Designing a minibinder against a bacterial tRNA methyltransferase

The target is bacterial tRNA (cytidine(34)-2'-O)-methyltransferase.

Target sequence: MAGTSFLLPPPFHIVLVQPEIPPNTGSIARLCGATDTVLHLVRPLGFSTDDKHLKRAGLDYWKFVDIRYWDSFEEFLAAQDELRLHFFTTKVERTYTEVAYQPGDYLVFGRETKGLPEETISLYRERCATIPMSNPNIRSINLGMAAAVVLYEAIRQRDLG

Starting binder sequence: QREDLSPEERERTAALFRALVKIKFELRRAGIRSAEEIKRELRRNKAYIKEQAPGATPEEVEEAFRRFERLLQ

Computed backbone of the complex, before any changes:
Amino acid sequence: MAGTSFLLPPPFHIVLVQPEIPPNTGSIARLCGATDTVLHLVRPLGFSTDDKHLKRAGLDYWKFVDIRYWDSFEEFLAAQDELRLHFFTTKVERTYTEVAYQPGDYLVFGRETKGLPEETISLYRERCATIPMSNPNIRSINLGMAAAVVLYEAIRQRDLG
Amino acid sequence: QREDLSPEERERTAALFRALVKIKFELRRAGIRSAEEIKRELRRNKAYIKEQAPGATPEEVEEAFRRFERLLQ
């Protein structure tokens, strides 16, 4: 196709490792749909994805999002190039704005109650980043808000560069 | 989630995969990117990988390798 070598850049990917709270996952799915971002859900999930639970959570648009499921985090990691993965945690100093995002990169977030597994953070520490919080009494940012903040920084870098 | 496995079998499988993932990452960080070369290097490290999952049978180890190699890009 003439001129098509400049088709859309590879999409970003958001990865939720064992998400627990349906509204958080629902808002992130909407975000992914709005941005042509691929959503990965790594089992176990803290909720059912059958139609009844999705309707109770108000997620009728779920069918419009490119959602991929993984039976375990280890299987997800086996399938990926880890050099394209960025991990978000409160346990490091490097901020999310110091990361150089590339089209096609994966933005990996942990579960609401405990974040990412500690062995993951240890192994991939050089690929971890945080969203700074100025109030030491606040332990974390809502998962949906964290995903949106990081995704739009990645998009900003892609678009303005 | 593999619902047909016992908790002990699930943990051994997970431990094998964690070891495989770790070695893959180390190889890629060292500049080894070819899936075929990574598969070869993983097999050369089979004894170490087995040690990370105490009690894993030879059949469990081989199945973990085959499954991992199918996922590898």

All structures and changes in binding described here come from computation, not from experiment.

The first candidate makes the substitution F68W in helix 3 of the binder and scores far below the starting design. F68 rests against the target's A78, whereas the tryptophan variant cannot be placed on the target with confidence. The larger ring system may need more room than this site offers. The starting design remains the current lead.

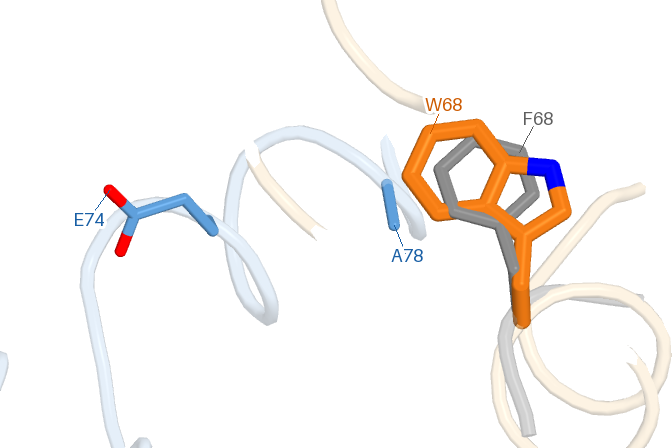
F68W beside target E74 and A78, with the old side chain in gray, the new one in orange and the target's residues in blue. The close-ups each come from a single predicted structure, whose polar contacts are dashed; the discussion ignores those that don't recur across predictions.

Combining F17W and F25R in helix 1 with R33E in a loop makes the modelled interaction much weaker. In the current lead, F17 lies on target E74, E75 and A78, F25 covers target E82, L123 and Y124, and R33 forms a salt bridge with target D81. No reliable complex emerges for the variant. Added bulk, a charge on a hydrophobic surface and a charge reversal could each contribute.

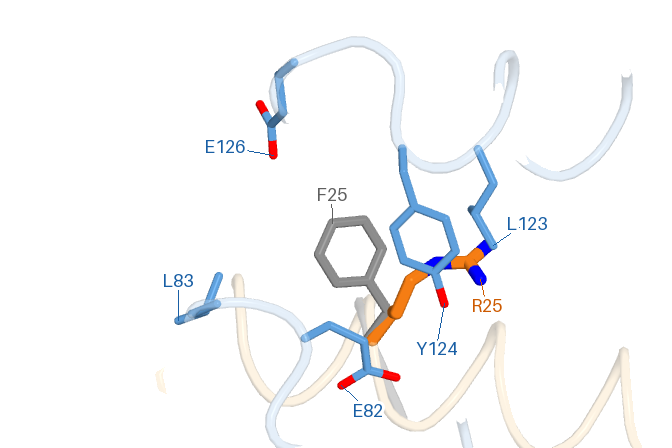
F25R near target E82, L123 and Y124, with the variant overlaid on the current lead's pose.

With K24W in helix 1 and F68L and L71R in helix 3, predicted affinity is far lower. Binder K24 normally hydrogen-bonds to the target backbone at L77, A78 and Q80 and pairs with target E82, while binder F68 and L71 gather around target A78. The substitutions alter all of this at once and leave the binding mode uncertain, so none can be singled out.

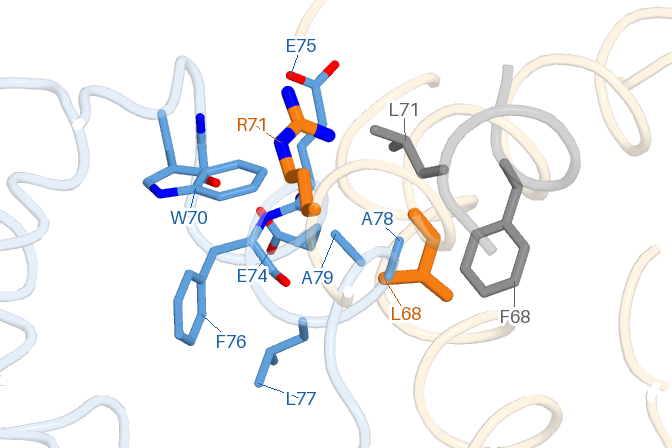
L71R and F68L near target E75, A78 and A79, with the variant overlaid on the current lead's pose.

R70E, in helix 3, leaves predicted affinity essentially unchanged. Neither arginine nor glutamate keeps a lasting contact with the target here, which probably explains why reversing the charge matters so little. The substitution is not carried forward.

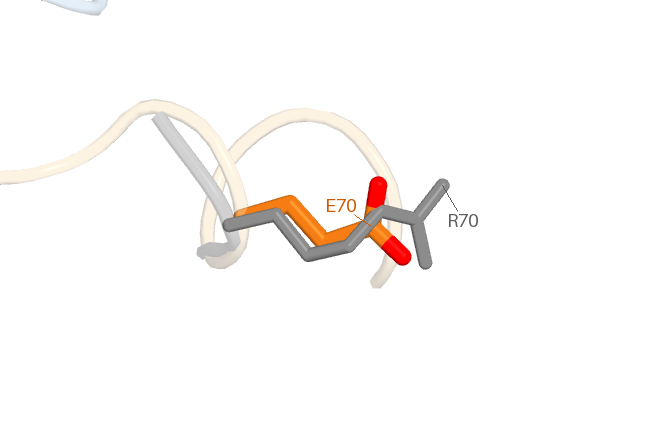
R70E, with no target residue near enough to be drawn.

The helix 1 substitution V21A is predicted to bind more weakly. Valine sits against target L77, but alanine only grazes target E82 and Y124. Binder K24 and F25 pick up nearby contacts, while binder R18 loses its packing against target E74. The branched side chain appears to supply a hydrophobic fit with L77 that a lone methyl group cannot.

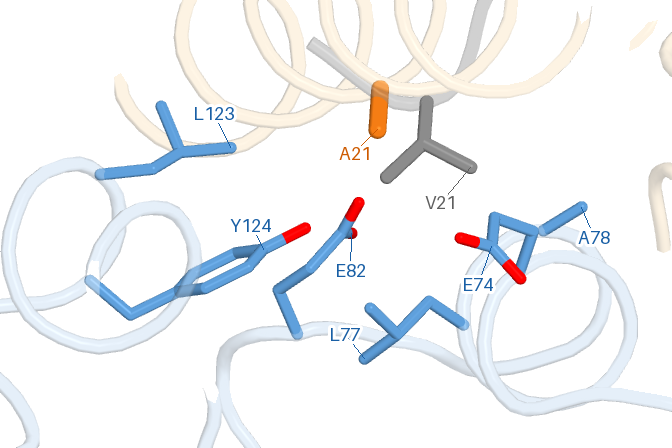
V21A among target L77, A78, E82 and Y124.

F25N, one helical turn further along, is strongly disfavored by the calculation. The phenyl ring that covers target E82, L123 and Y124 gives way to a small polar amide, and the model finds no dependable binding position. Asparagine is likely a poor partner for the nonpolar surfaces of leucine and tyrosine.

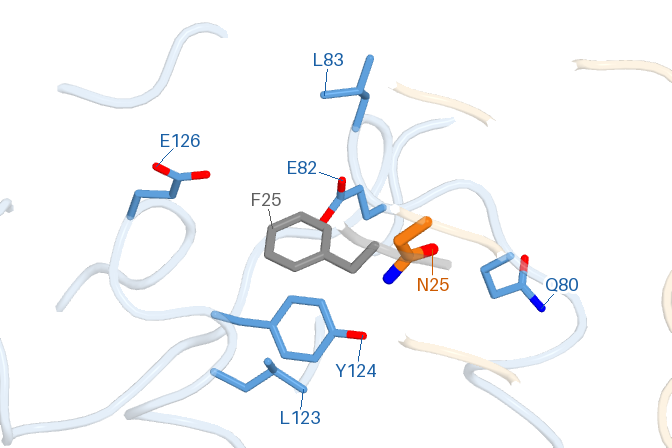
F25N facing target E82, L83, L123 and Y124.

A candidate carrying F17H in helix 1 scores below the current lead. Phenylalanine spans target E74, E75 and A78, whereas histidine reaches only E74, and the salt bridge from binder R18 to E74 disappears. The more polar ring may be less suited to lying along the carbon portion of a glutamate side chain.

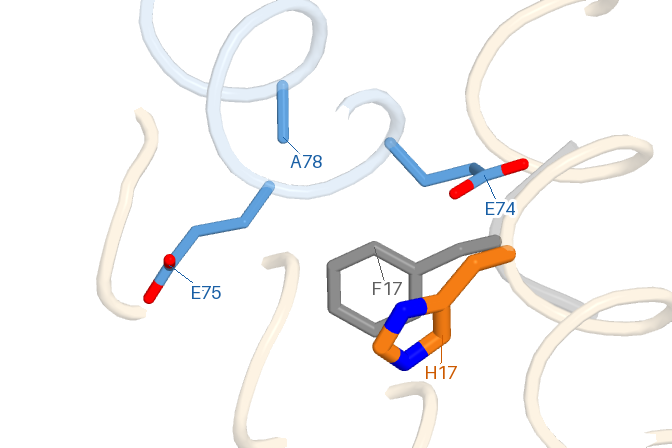
F17H beside target E74, E75 and A78.

When A14E, K24H and R29K are made together in helix 1, the modelled interaction gets much weaker. Beforehand, A14 just brushes target E74, K24 bonds to the target backbone, and R29 pairs with target E126. Afterward, the binder has no well-defined placement. Glutamate might be repelled by E74, and histidine lacks lysine's reach, but this candidate cannot separate the effects.

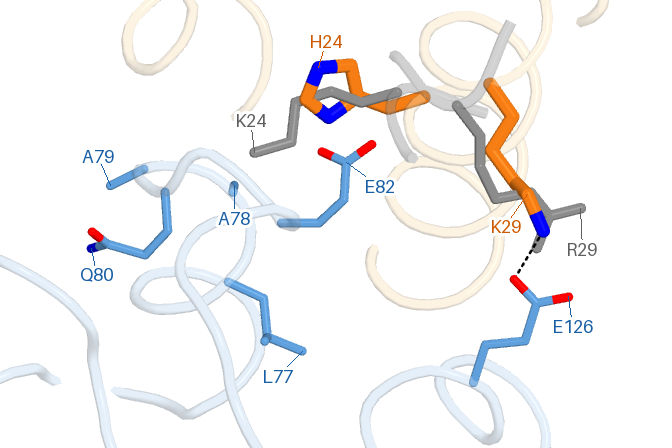
K24H and R29K with target L77, A78, Q80, E82 and E126.

F68I in helix 3 lowers predicted affinity. Isoleucine still meets target A78, as phenylalanine does, and binder K24 and F25 even gain packing against target E82 and R127, respectively. The contacts therefore do not explain the decline. Taken with F68W, the result suggests that phenylalanine's particular size and shape suit this position.

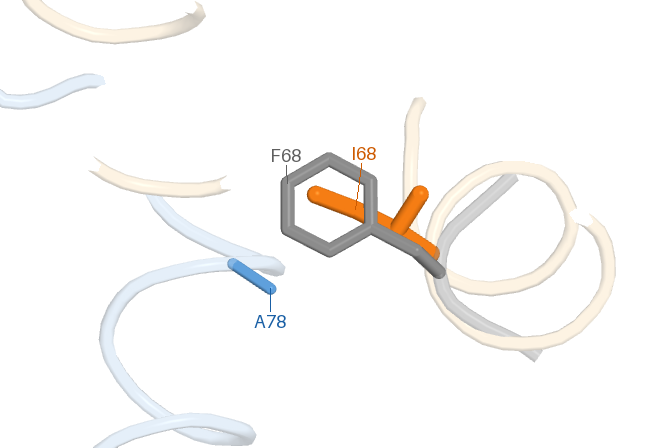
F68I next to target A78.

The helix 1 substitution F25V is predicted to bind more tightly. Valine keeps the contacts with target L123 and Y124 but no longer covers target E82. Binder R29 gains a salt bridge to E82 and a hydrogen bond to the L123 backbone. In exchange, the binder gives up K22's packing against L123, K24's salt bridge to E82 and R28's hydrogen bond to the target backbone at Q80. A compact hydrophobic residue may preserve the useful packing while making room for R29. This candidate becomes the current lead.

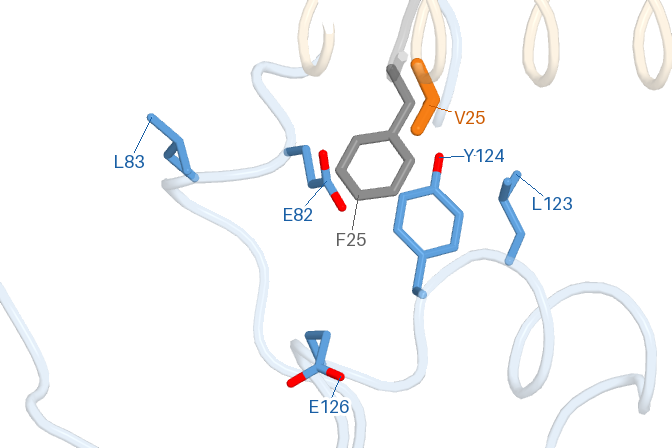
F25V facing target E82, L123, Y124 and E126.

Adding F17L in the same helix makes the modelled interaction stronger. Of phenylalanine's target partners, E74, E75 and A78, leucine retains only E74, and binder K22 regains contact with target L123. Histidine narrows the contacts in the same way yet scores lower, so contact range cannot be the explanation. Leucine's nonpolar character, or the survival of the salt bridge between binder R18 and target E74, may make the difference. The current lead now carries F17L and F25V.

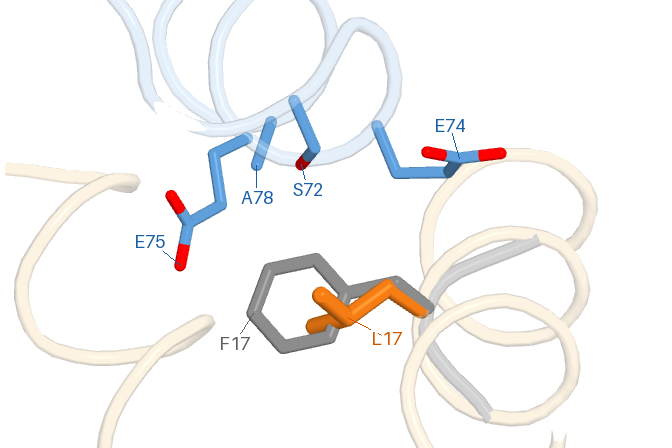
F17L beside target S72, E74, E75 and A78.

V25F, which restores the original residue, scores far below the current lead. The ring again covers target E82 as well as L123 and Y124. Binder K24 and R28 pair with E82, and R28 bonds to the target backbone at Q80, but binder R29 loses its links to E82 and L123, and binder V21 leaves target A78. This supports the inference that the arrangement around valine is worth more than the one around phenylalanine.

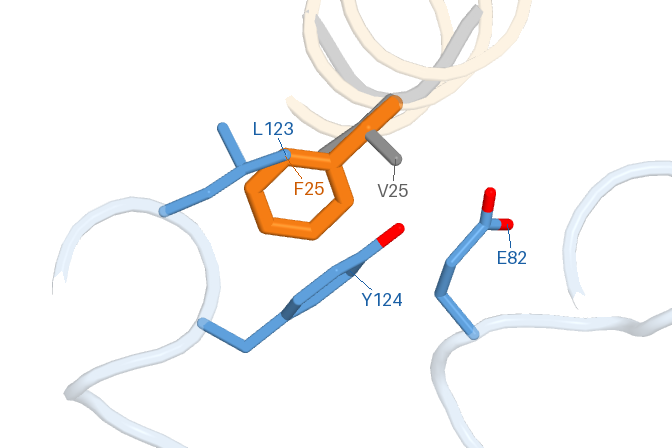
V25F with target E82, L123 and Y124.

At the same position, V25R gives a much lower predicted affinity. A long, charged side chain replaces the valine lying against target L123 and Y124, and no trustworthy complex results. Although target E82 and E126 are close by, the site itself appears to call for a small nonpolar group, in agreement with the asparagine result.

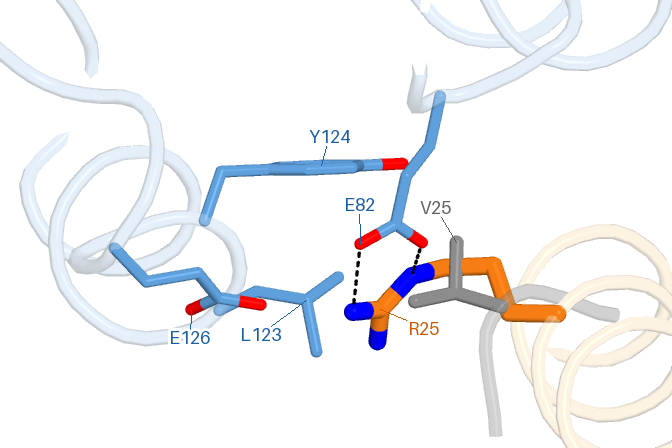
V25R with target E82, L123, Y124 and E126.

Made on its own in helix 1, K24H is heavily disfavored by the calculation. Lysine donates hydrogen bonds to the target backbone at L77, A78 and Q80, and with histidine the binder's position becomes uncertain. Carbonyl oxygens left exposed at the end of a helix are natural partners for an ammonium group. Histidine, shorter and mostly uncharged, probably cannot serve them. This substitution could by itself account for the earlier decline with A14E and R29K, though that does not show those two to be harmless.

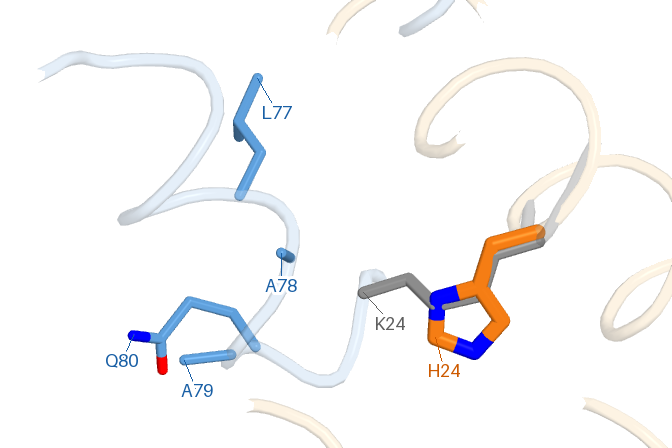
K24H near target L77, A78, A79 and Q80, with the variant overlaid on the current lead's pose.

Combining R2Y in the N-terminal loop with T13H and A14R in helix 1 raises predicted affinity. R2's salt bridges to target D71 and E75 are traded for tyrosine packing against D71. Where A14 hardly reaches target E74, R14 lies along both S72 and E74. Position 13 has no persistent target contact before or after. Binder L17 also gains target E75, while binder K22 lets go of target L123. Broader packing at this edge may explain the gain, but no single substitution can be credited. All three pass into the current lead.

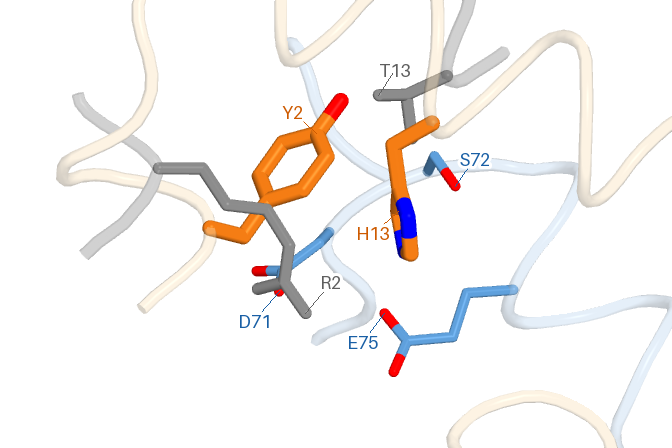
R2Y and T13H, shown with target D71, S72 and E75.

A candidate with R18H and K24V in helix 1 and Q73N at the C terminus is predicted to bind far more weakly. It removes the arginine that pairs with target E74 and E119 and the lysine that bonds to the target backbone, along with a glutamine that only skims target A79. The model cannot settle on a binding mode. Losing K24 is a plausible cause, given K24H, but losing R18 may add to it.

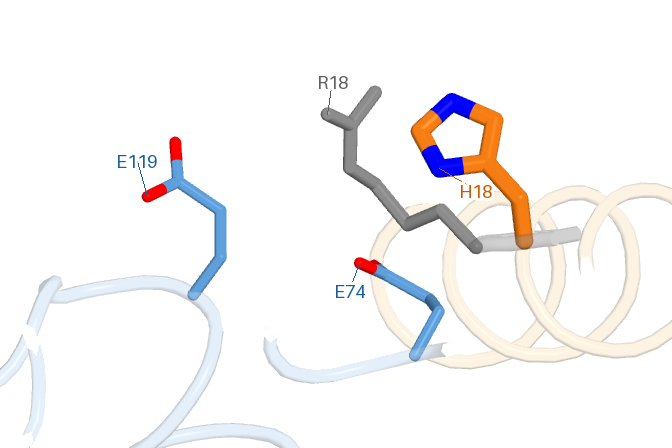
R18H beside target E74 and E119.

With Y2R in the N-terminal loop and R14H and K24L in helix 1, the modelled interaction gets much weaker. In the current lead, Y2 touches target D71, R14 lies along target S72 and E74, and K24 holds the target backbone. The variant has no reliable placement. Leucine's side chain cannot donate hydrogen bonds, which again points toward position 24, although its effect is not isolated here.

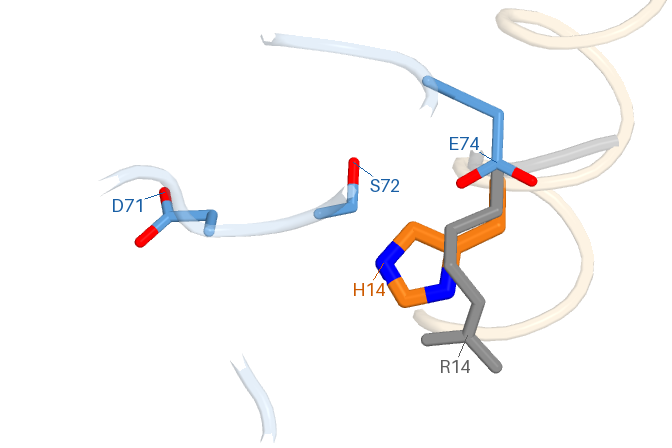
R14H near target D71, S72 and E74, with the variant overlaid on the current lead's pose.

The best design overall carries R2Y, T13H, A14R, F17L and F25V. It scores far above the starting design, and its interface is predicted with confidence.

Final binder sequence: QYEDLSPEERERHRALLRALVKIKVELRRAGIRSAEEIKRELRRNKAYIKEQAPGATPEEVEEAFRRFERLLQ

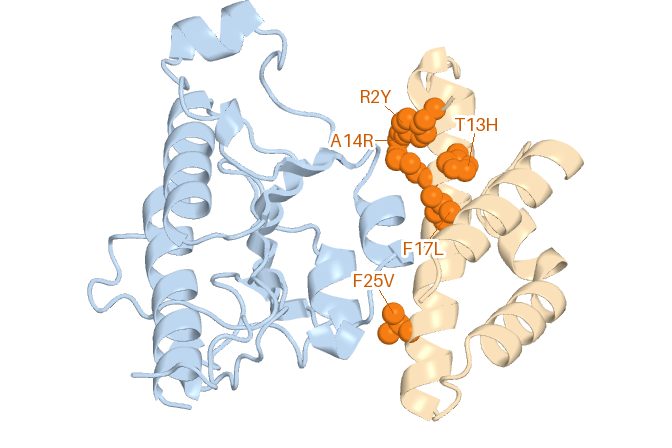
The whole final complex, with the target in pale blue, the binder in pale orange and the side chains that differ from the start as orange spheres.

The predictions favor a binder whose helix 1 lays modestly sized hydrophobic side chains along the target: leucine at 17 against target E74 and E75, valine at 21 against target L77 and A78, and valine at 25 against target L123 and Y124. Positive residues flank this strip. Lysine at 24, bonded to the target backbone at L77, A78 and Q80, has the best support, since every candidate that replaces it scores far lower. Binder R18 pairs with target E74 and E119, and binder R29 engages target E82 and the L123 backbone, although neither arginine is tested alone.

On helix 3, the calculations favor keeping phenylalanine at 68 against target A78. In the model, binder L71 adds packing on target E75, A78 and A79, and binder R67 pairs with E75. Tyrosine at 2 and arginine at 14, favored as a set with histidine at 13, cover target D71, S72 and E74. The binder choices to avoid, according to the predictions, are histidine at 17, alanine at 21, loss of lysine at 24, a bulky, polar or charged residue at 25, and tryptophan or isoleucine at 68.